Biochemist: The target is a maltose/galactoside acetyltransferase domain-containing protein from Cyanophyceae.

Target sequence: MMEKTEKQKMLAGELYSYEDPELIAENKQAYRILRKYNLTTEEEQDLRYEIITELFGQVGKKVNIVPPFYCDYGKNIYVGENLFINFGCVILDCNTCSYW

Starting nanobody, numbered sequentially: QVQLQESGGGTVQPGGSLKLSCSAAPEDAEKFRRQGWFRQAPGQEREFVAGISKAVSRTYYADSVKGRFTISRDNAMNAVYLQMNSVKAEDTAVYYCAAITDVGKRFRLEEIDYWGQGTQVTVSS

The predicted pose of the binder on its target:
């Protein structure tokens, strides 16, 4: 009963099936969220932050990400405080990604 | 004071289905950032079941219910639903609606801002 899931294998840097139903579902959820994020305007800064708190595994205060932004899952991205990311950033978070 | 109204509990046979609902007054629901369900079986700690975010309808599931339960939200009715399919004996518990108002909080027992009264779900032959 100690078998790793495909998600656990992916985060451990092991061989995994990219077509696993759990990974596909998480990826589709991230893309749906990213579509909403990338349609926000500069007047919607509070909404942008709220969406990022739902997308990322962890996000600190004063985090500003200028759309468009893209990632595979979002939940594997961990950011600290006072982070600025300019437009067009892509983070392929098939492993844990930490930014300060 | 925020009031969460739960409904839909009852007795269901193993393998069957049940749908739980949780609603709140519109002015209370405006505060919610995340809503969800926890459950507590006798002698056990209250545990997370499923959650959904308001801003992007992101869903979260405990491993024990993935693939069997589905959480959804109805903006017009200010309601959150838990569709329970393929229920098992271990799903027997009191199910509590939960709400979070702070964007920084997650579905942890100590971070839930508001609870419903609970509704009993019993899985039996």
């Amino acid at each position: 009963m100690m078998e790793k899931t495909e998600k656990q294998k992916m985060l451990a840097g092991e061989l995994y099936s990219y077509e696993d139903p759990e990974l596909i579902a998480e990826n589709k959820q991230a893309y749906r969220i990213l579509r909403k994020y990338n349609l926000t305007t500069e007047e919607e800064q509070d909404l942008r932050y709220e969406i990022i708190t739902e997308l990322f595994g962890q996000v600190g205060k004063k985090v500003n990400i200028v759309p468009p932004f893209y990632c595979d899952y979002g939940k594997n991205i961990y950011v600290g405080e006072n982070l600025f990311i300019n437009f067009g950033c892509v983070i392929l978070d098939c492993n844990t990604c930490s930014y300060w | 004071q925020v009031q969460l109204q739960e409904s839909g509990g009852g007795t269901v046979q193993p393998g069957g289905s049940l749908k739980l609902s949780c609603s709140a007054a519109p002015e209370d629901a405006e505060k919610f950032r995340r809503q969800g369900w926890f459950r507590q079986a006798p002698g056990q700690e209250r545990e997370f079941v499923a959650g959904i975010s308001k801003a992007v309808s992101r869903t979260y599931y405990a491993d024990s219910v993935k693939g069997r339960f589905t959480i959804s939200r109805d903006n017009a009715m200010n309601a959150v639903y838990l569709q329970m399919n393929s229920v098992k004996a271990e799903d027997t518990a009191v199910y509590y609606c939960a709400a979070i108002t702070d964007v920084g909080k997650r579905f942890r027992l100590e971070e839930i801002d508001y609870w419903g009264q609970g509704t009993q779900v019993t899985v039996s032959s």

Structural biologist: All structures and outcomes here come from computation, not experiment.

Biochemist: The first trial puts R33L, R58Q and T59D into the binder. Is this variant predicted to be preferred over the start?

Structural biologist: No, the start is predicted to bind better and remains the current lead. Its R33, in CDR1, forms a salt bridge with target E50, while its R58 and T59, in CDR2, hydrogen-bond to target Q29. Leucine cannot keep that bridge, but the variant has no reliable pose, so the cause is uncertain.

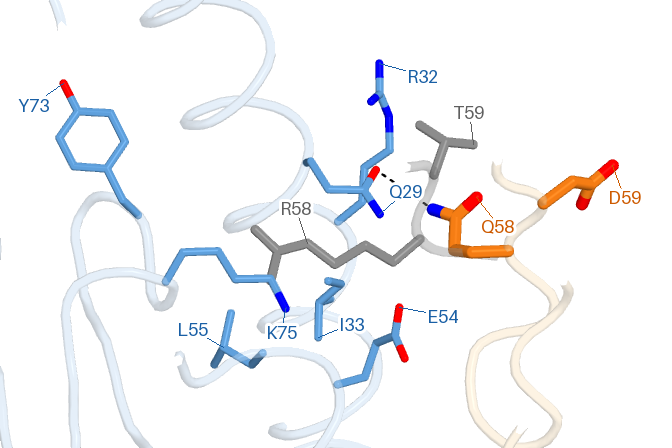
R58Q and T59D near target Q29, I33, E54 and K75, with old side chains gray, new ones orange and target residues blue. Throughout, dashed lines are the polar contacts of just the one model drawn; only those that persist from model to model count as bonds in the text.

Biochemist: Would V103P, in CDR3, tighten or loosen the modelled grip?

Structural biologist: Tighten it, and this becomes the current lead. Valine rests against target Y49 and E50; proline rests against Y49 and T53, with a backbone hydrogen bond to the latter. Binder R106 also gains bonds to the backbone of target F56 and G57. Proline's rigidity may help position the loop.

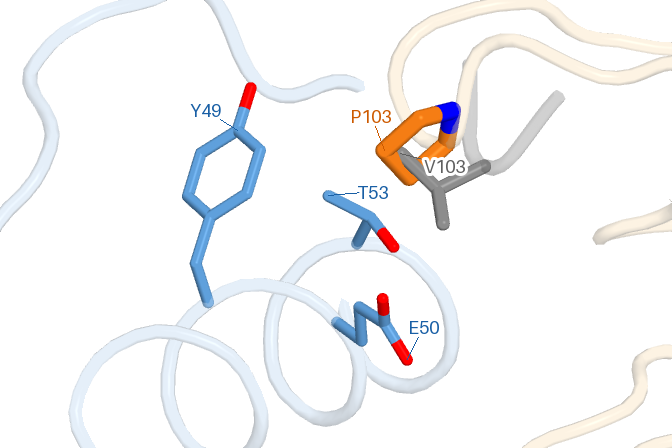
V103P beside target Y49, E50 and T53.

Biochemist: Any predicted penalty or bonus from R34S, R58K and G104R?

Structural biologist: A large penalty. In the current lead, binder R34 bonds to the backbone of target T53, and binder R58 to that of target E54, L55 and Y73. Serine lacks arginine's reach, and lysine its branched hydrogen-bonding tip. Binder G104 makes only glancing contact. With no dependable pose, I can't apportion the loss.

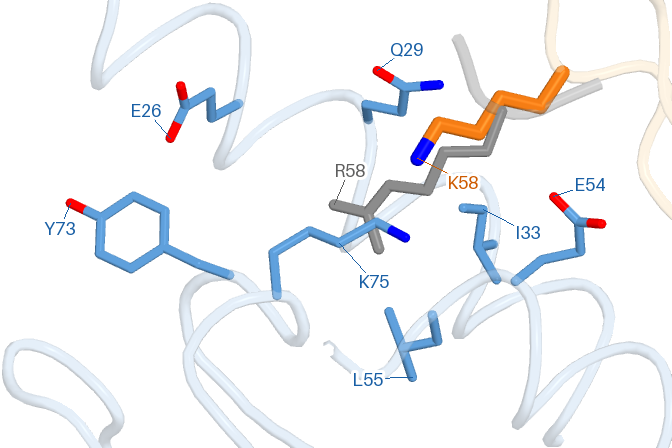
R58K among target Q29, I33, E54, L55, Y73 and K75.

Biochemist: Compare the R34H, S53R, T59V variant with the current lead: which is predicted to bind more tightly?

Structural biologist: The current lead, by far. Binder S53, in CDR2, sits against target E54 and hydrogen-bonds to it, so arginine may be too bulky. Histidine may not reach target T53 as binder R34 does, while binder T59 only grazes the target here. The variant's placement is too uncertain to check.

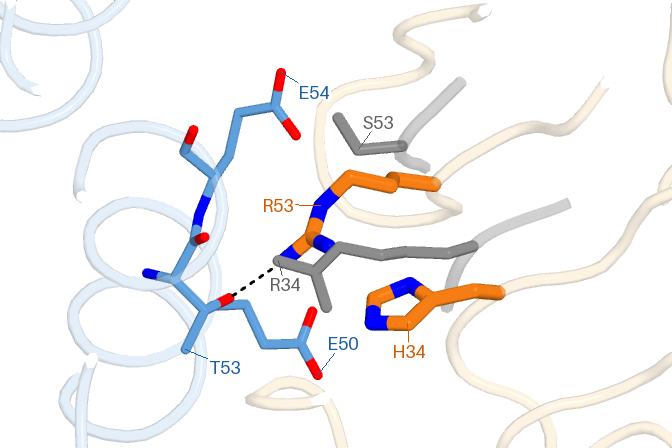
S53R and R34H near target E50, T53 and E54.

Biochemist: Rate D28Y, in CDR1: predicted to help, hurt or be neutral?

Structural biologist: It hurts. Neither side chain steadily touches the target, so direct contacts don't explain it. Elsewhere, binder A55 and V56 lose backbone bonds to target E54, and binder R106 loses its bond to target G57 and approaches the like-charged target K75. The effect seems indirect.

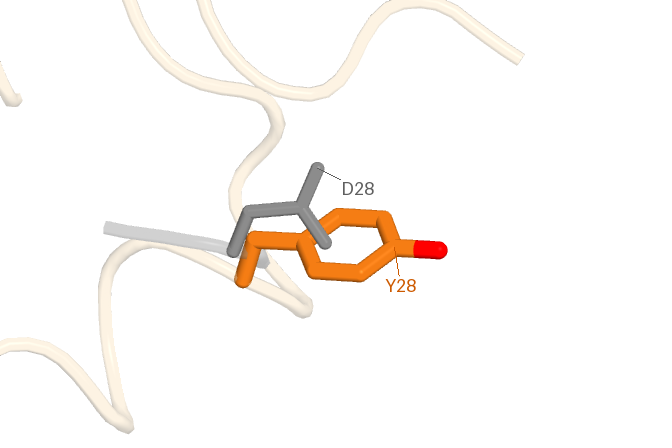
D28Y, with no target residue near enough to draw.

Biochemist: Is the variant with S53R alone a weaker or stronger predicted partner?

Structural biologist: Much weaker, it appears, with no credible pose. Arginine might seem a natural match for acidic target E54, but serine already sits snugly against it. I infer that room matters more than charge here.

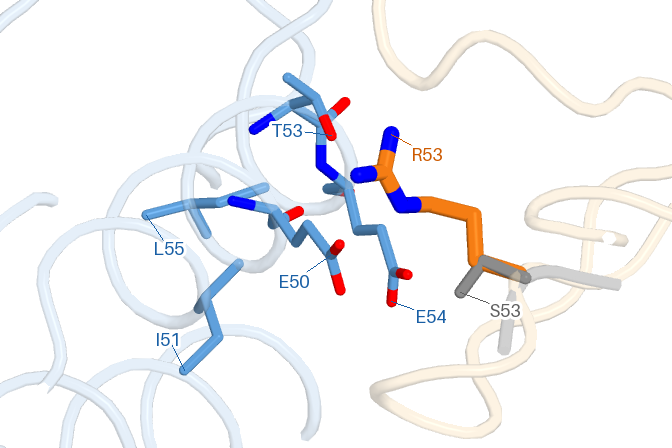
S53R laid onto the earlier design's pose, near target E50, I51, T53, E54 and L55.

Biochemist: Would the predictions prefer R34K, S57K and D102N over the current lead?

Structural biologist: No, the current lead is predicted to bind better. Lysine keeps binder R34's charge but perhaps not its bond to target T53. Binder S57 and D102 only brush the target, and replacing them adds positive charge. The variant can't be placed reliably, leaving the cause open.

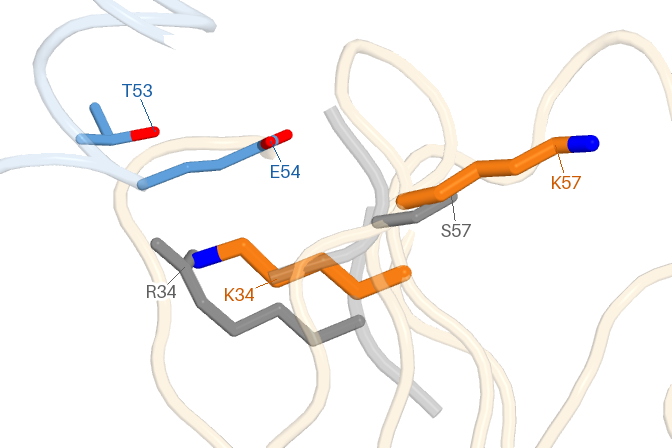
R34K and S57K near target T53 and E54.

Biochemist: Would G104Q, in CDR3, tighten or loosen the modelled grip?

Structural biologist: Neither, likely, so it isn't kept. Where glycine hardly meets the target, glutamine bonds to the backbone of target V59 and lies against K61. The new contacts bring no clear gain.

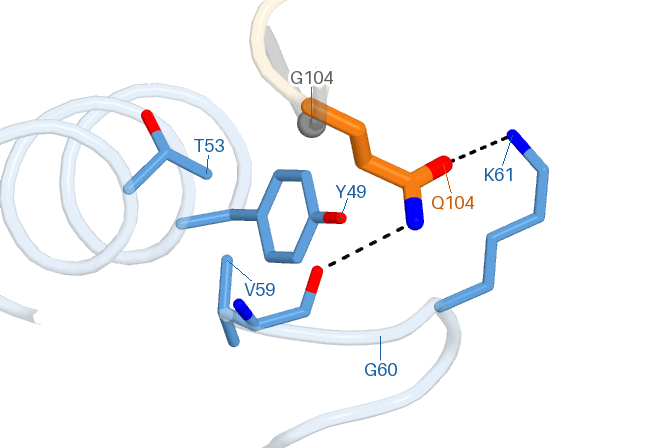
G104Q near target Y49, T53, V59, G60 and K61.

Biochemist: Any predicted penalty or bonus from V56F, in CDR2?

Structural biologist: Neither, and valine stays. Both side chains nestle against target I33, I51 and E54, a partly hydrophobic patch, and the ring also reaches target K36. But the position's backbone bonds to target R32 and E54 give way to one with Q29, so gains and losses may cancel.

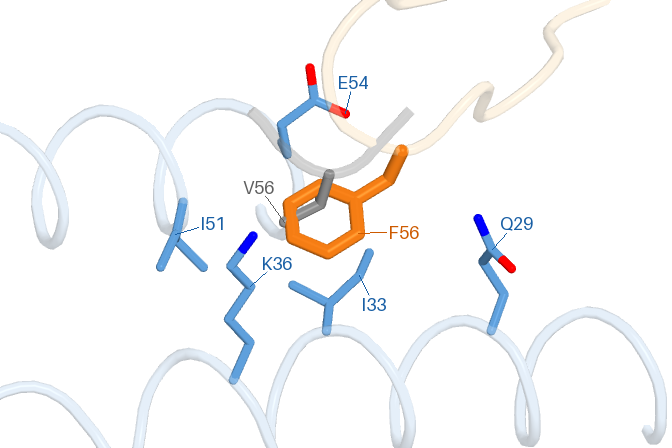
V56F against target Q29, I33, K36, I51 and E54.

Biochemist: Which is predicted to bind more tightly, the current lead or a variant with R34K, P103S and R106P?

Structural biologist: The current lead. Binder R106 bonds to the backbone of target T53, F56 and G57, which proline cannot do. Serine gives up the ring that binder P103 sets against target Y49 and T53, and binder R34 changes too. No trustworthy pose emerges to separate these effects.

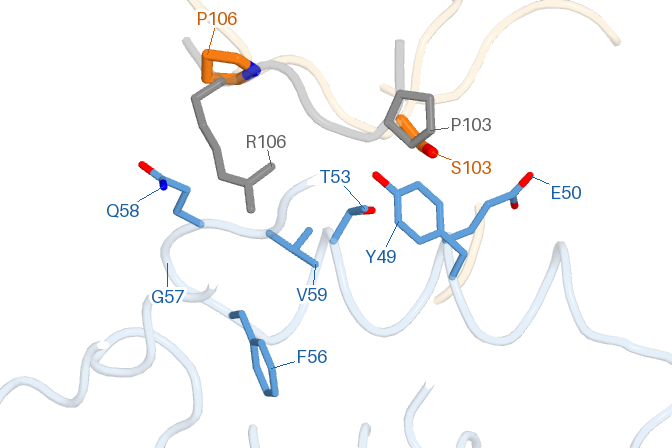
P103S and R106P near target Y49, T53, F56 and G57.

Biochemist: How do the predictions rate R34T, K54R and R106E?

Structural biologist: They hurt badly, and the pose becomes uncertain. Binder K54 bonds to target E54 through its backbone, which arginine could preserve. Threonine, however, is much shorter than binder R34, and glutamate cannot donate the bonds that binder R106 offers the target backbone. Either could contribute.

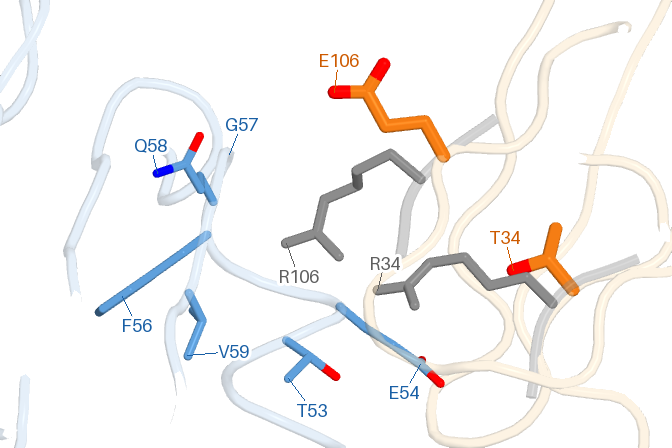
R106E and R34T near target T53, E54, F56 and G57.

Biochemist: Do S53G, S57A and G104Q make a weaker or stronger predicted partner?

Structural biologist: Stronger, it appears, and all three enter the current lead. Glycine gives up serine's bond to target E54, but binder A57 and R58 gain backbone bonds to that residue, and binder T59 gains one to target Q29. Binder Q104 again reaches target V59 and K61. Since G104Q alone is neutral, the smaller CDR2 residues probably contribute, perhaps by letting the loop settle closer.

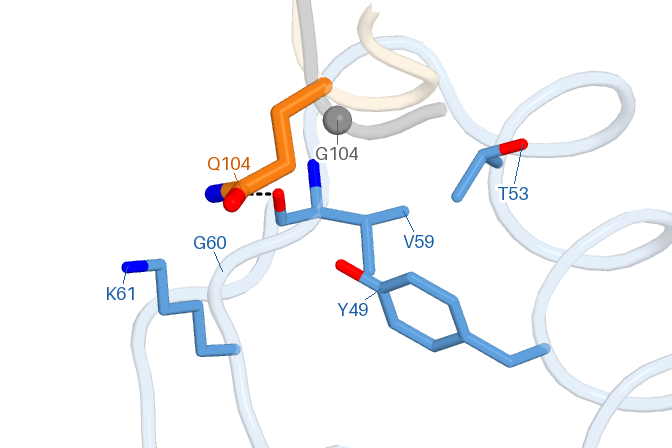
G104Q beside target V59, G60 and K61.

Biochemist: Would the predictions prefer R58K, P103Q and R106F over the current lead?

Structural biologist: No, the current lead is predicted to bind far better. Phenylalanine cannot reproduce binder R106's hydrogen bonds. The other substitutions alter binder R58's contacts with target L55 and Y73, and binder P103's with target T53. Without a convincing pose, none can be singled out.

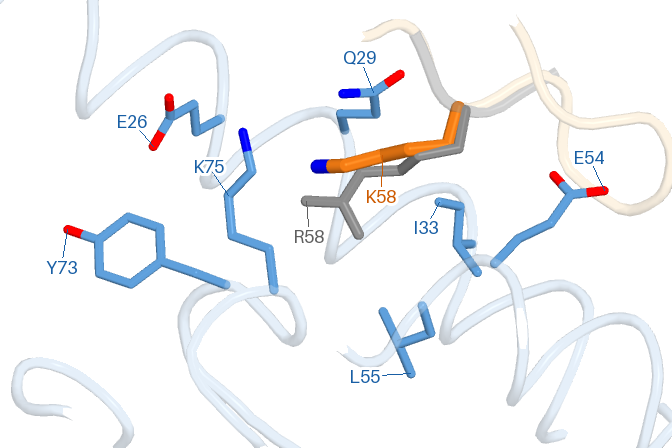
R58K laid onto the earlier design's pose, near target Q29, I33, E54, L55, Y73 and K75.

Biochemist: Would K54N, V56I and T59R, all in CDR2, tighten or loosen the modelled grip?

Structural biologist: Loosen it. Asparagine keeps the backbone bond to target E54. Isoleucine still touches target I33 and I51 but loses valine's contact with K36 and its backbone bond to R32. Arginine only skims target Q29, where threonine bonds through both backbone and side chain. Larger residues may unseat this stretch.

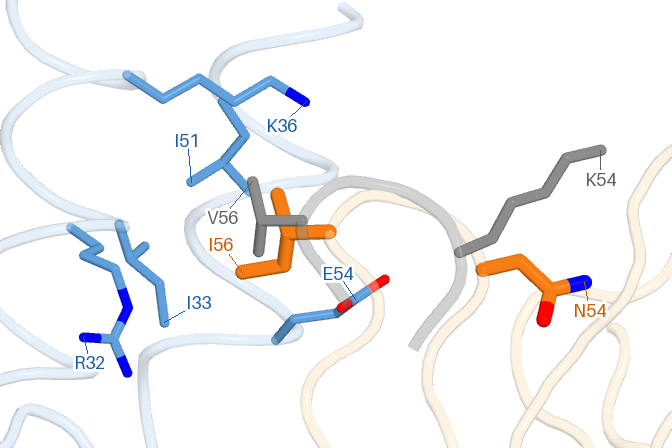
V56I and K54N near target R32, I33, K36, I51 and E54.

Biochemist: Any predicted penalty or bonus from G53R?

Structural biologist: A large penalty, with no reliable pose. Binder G53 makes little contact with target E54, yet arginine fares as badly as it does when replacing serine. That again suggests a cramped position.

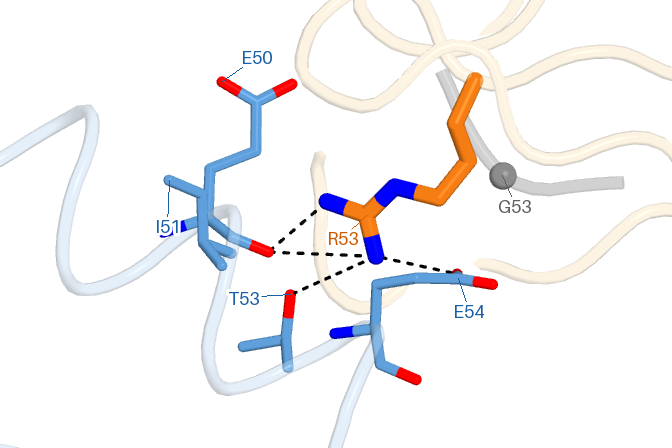
G53R near target E50, I51, T53 and E54.

Biochemist: Which is predicted to bind more tightly, the current lead or a variant with A55Y, R58K and T59D?

Structural biologist: The current lead, by a wide margin. Binder A55 lies against target E50, where tyrosine may not fit. Aspartate may disturb binder T59's bonds to target Q29, and lysine binder R58's bonds to the target backbone. The variant's position is unresolved, so these remain guesses.

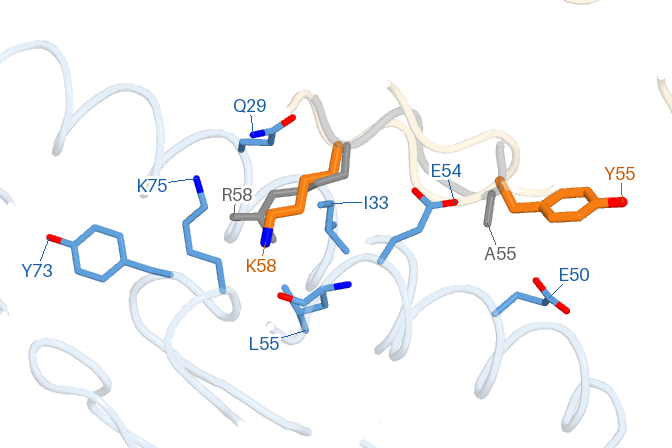
R58K and A55Y laid onto the earlier design's pose, near target Q29, E50, E54 and K75.

Biochemist: How do the predictions rate A55V, R58A and P103V?

Structural biologist: They help, and all three join the current lead. Binder V55 extends alanine's packing from target E50 to I51 and E54. Binder A58 sheds most of arginine's contacts but keeps the backbone bond to target E54, and no longer puts a positive charge beside target K75. The restored binder V103 touches target E50 as well as T53. Better packing and less repulsion are plausible reasons, though no substitution is isolated.

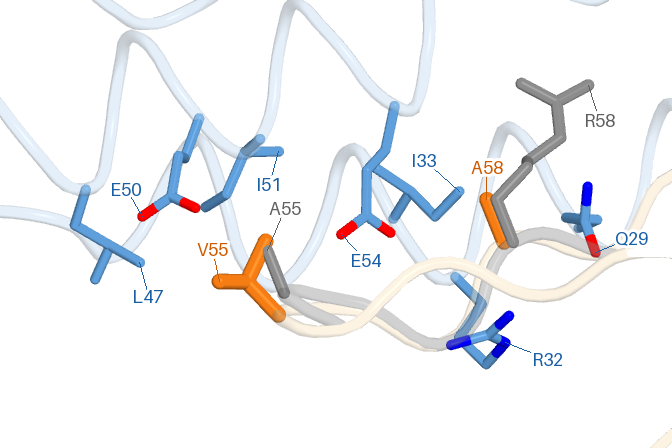
R58A and A55V near target Q29, I33, E50, I51 and E54.

Biochemist: Do Q35T, Y60W and K105S make a weaker or stronger predicted partner?

Structural biologist: Apparently neither, so the current lead stands. Binder positions 35 and 105 have no steady target contact before or after. In CDR2, tryptophan trades tyrosine's bond to the backbone of target E54 for packing against that residue, while still touching target K75.

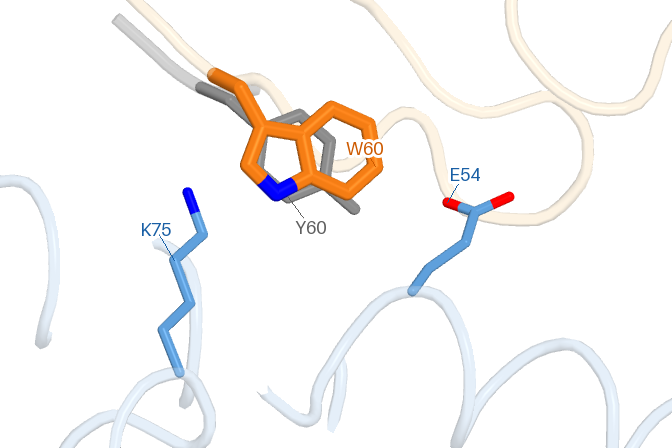
Y60W beside target E54 and K75.

Biochemist: Would the predictions prefer Y60W alone over the current lead?

Structural biologist: No; neither is predicted to bind better, and tyrosine stays. The same exchange of hydrogen bond for packing occurs, and binder R34 again gains a bond to target T53. Either aromatic ring seems to serve.

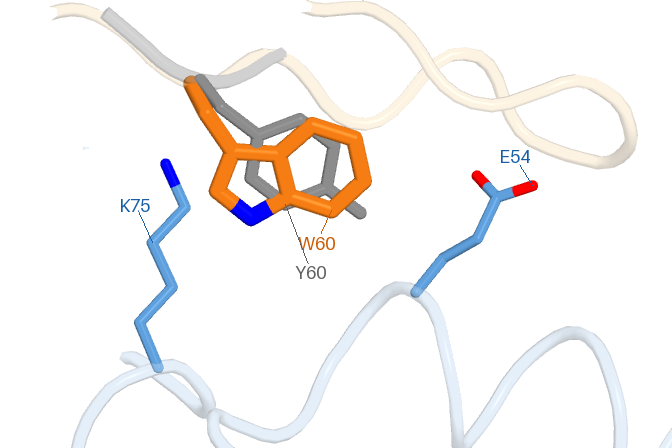
Y60W on its own, against target E54 and K75.

Biochemist: Which design is best overall?

Structural biologist: The one carrying S53G, A55V, S57A, R58A and G104Q, with position 103 back to valine. It is predicted to bind far better than the start, with moderate confidence in its interface.

Final sequence: QVQLQESGGGTVQPGGSLKLSCSAAPEDAEKFRRQGWFRQAPGQEREFVAGIGKVVAATYYADSVKGRFTISRDNAMNAVYLQMNSVKAEDTAVYYCAAITDVQKRFRLEEIDYWGQGTQVTVSS

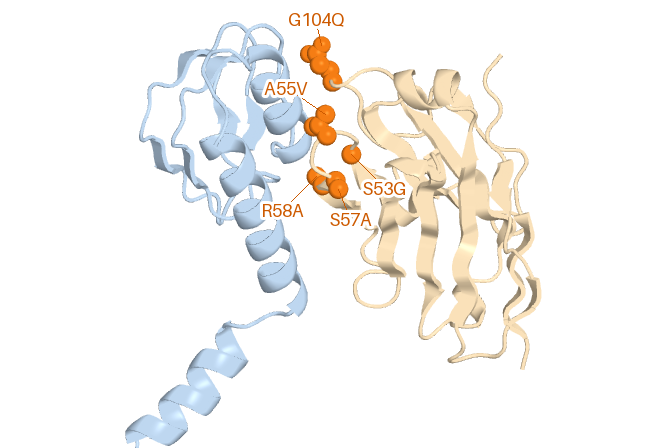
The whole final complex, with the target pale blue, the binder pale orange and side chains that differ from the start as orange spheres.

Biochemist: What does this target want from a binder?

Structural biologist: The predictions favor a compact CDR2 whose backbone bonds to target E54, R32 and Q29. That means a small residue at binder 53, alanines at 57 and 58, valines at 55 and 56 against the patch around target I51, threonine at 59 and an aromatic at 60. In CDR3, proline or valine at binder 103 covers target T53, depending on the other substitutions.

They also favor keeping binder R33 paired with target E50, framework K66 with target E22 and E26, and binder R34 and R106 bonded to the target backbone. Every variant replacing one of those arginines fares worse, though always with other changes present. The same caveat applies to lysine at binder 58 and aspartate at 59. The clearest things to avoid are tyrosine at binder 28 and, above all, arginine at binder 53, however inviting the nearby acidic residues look.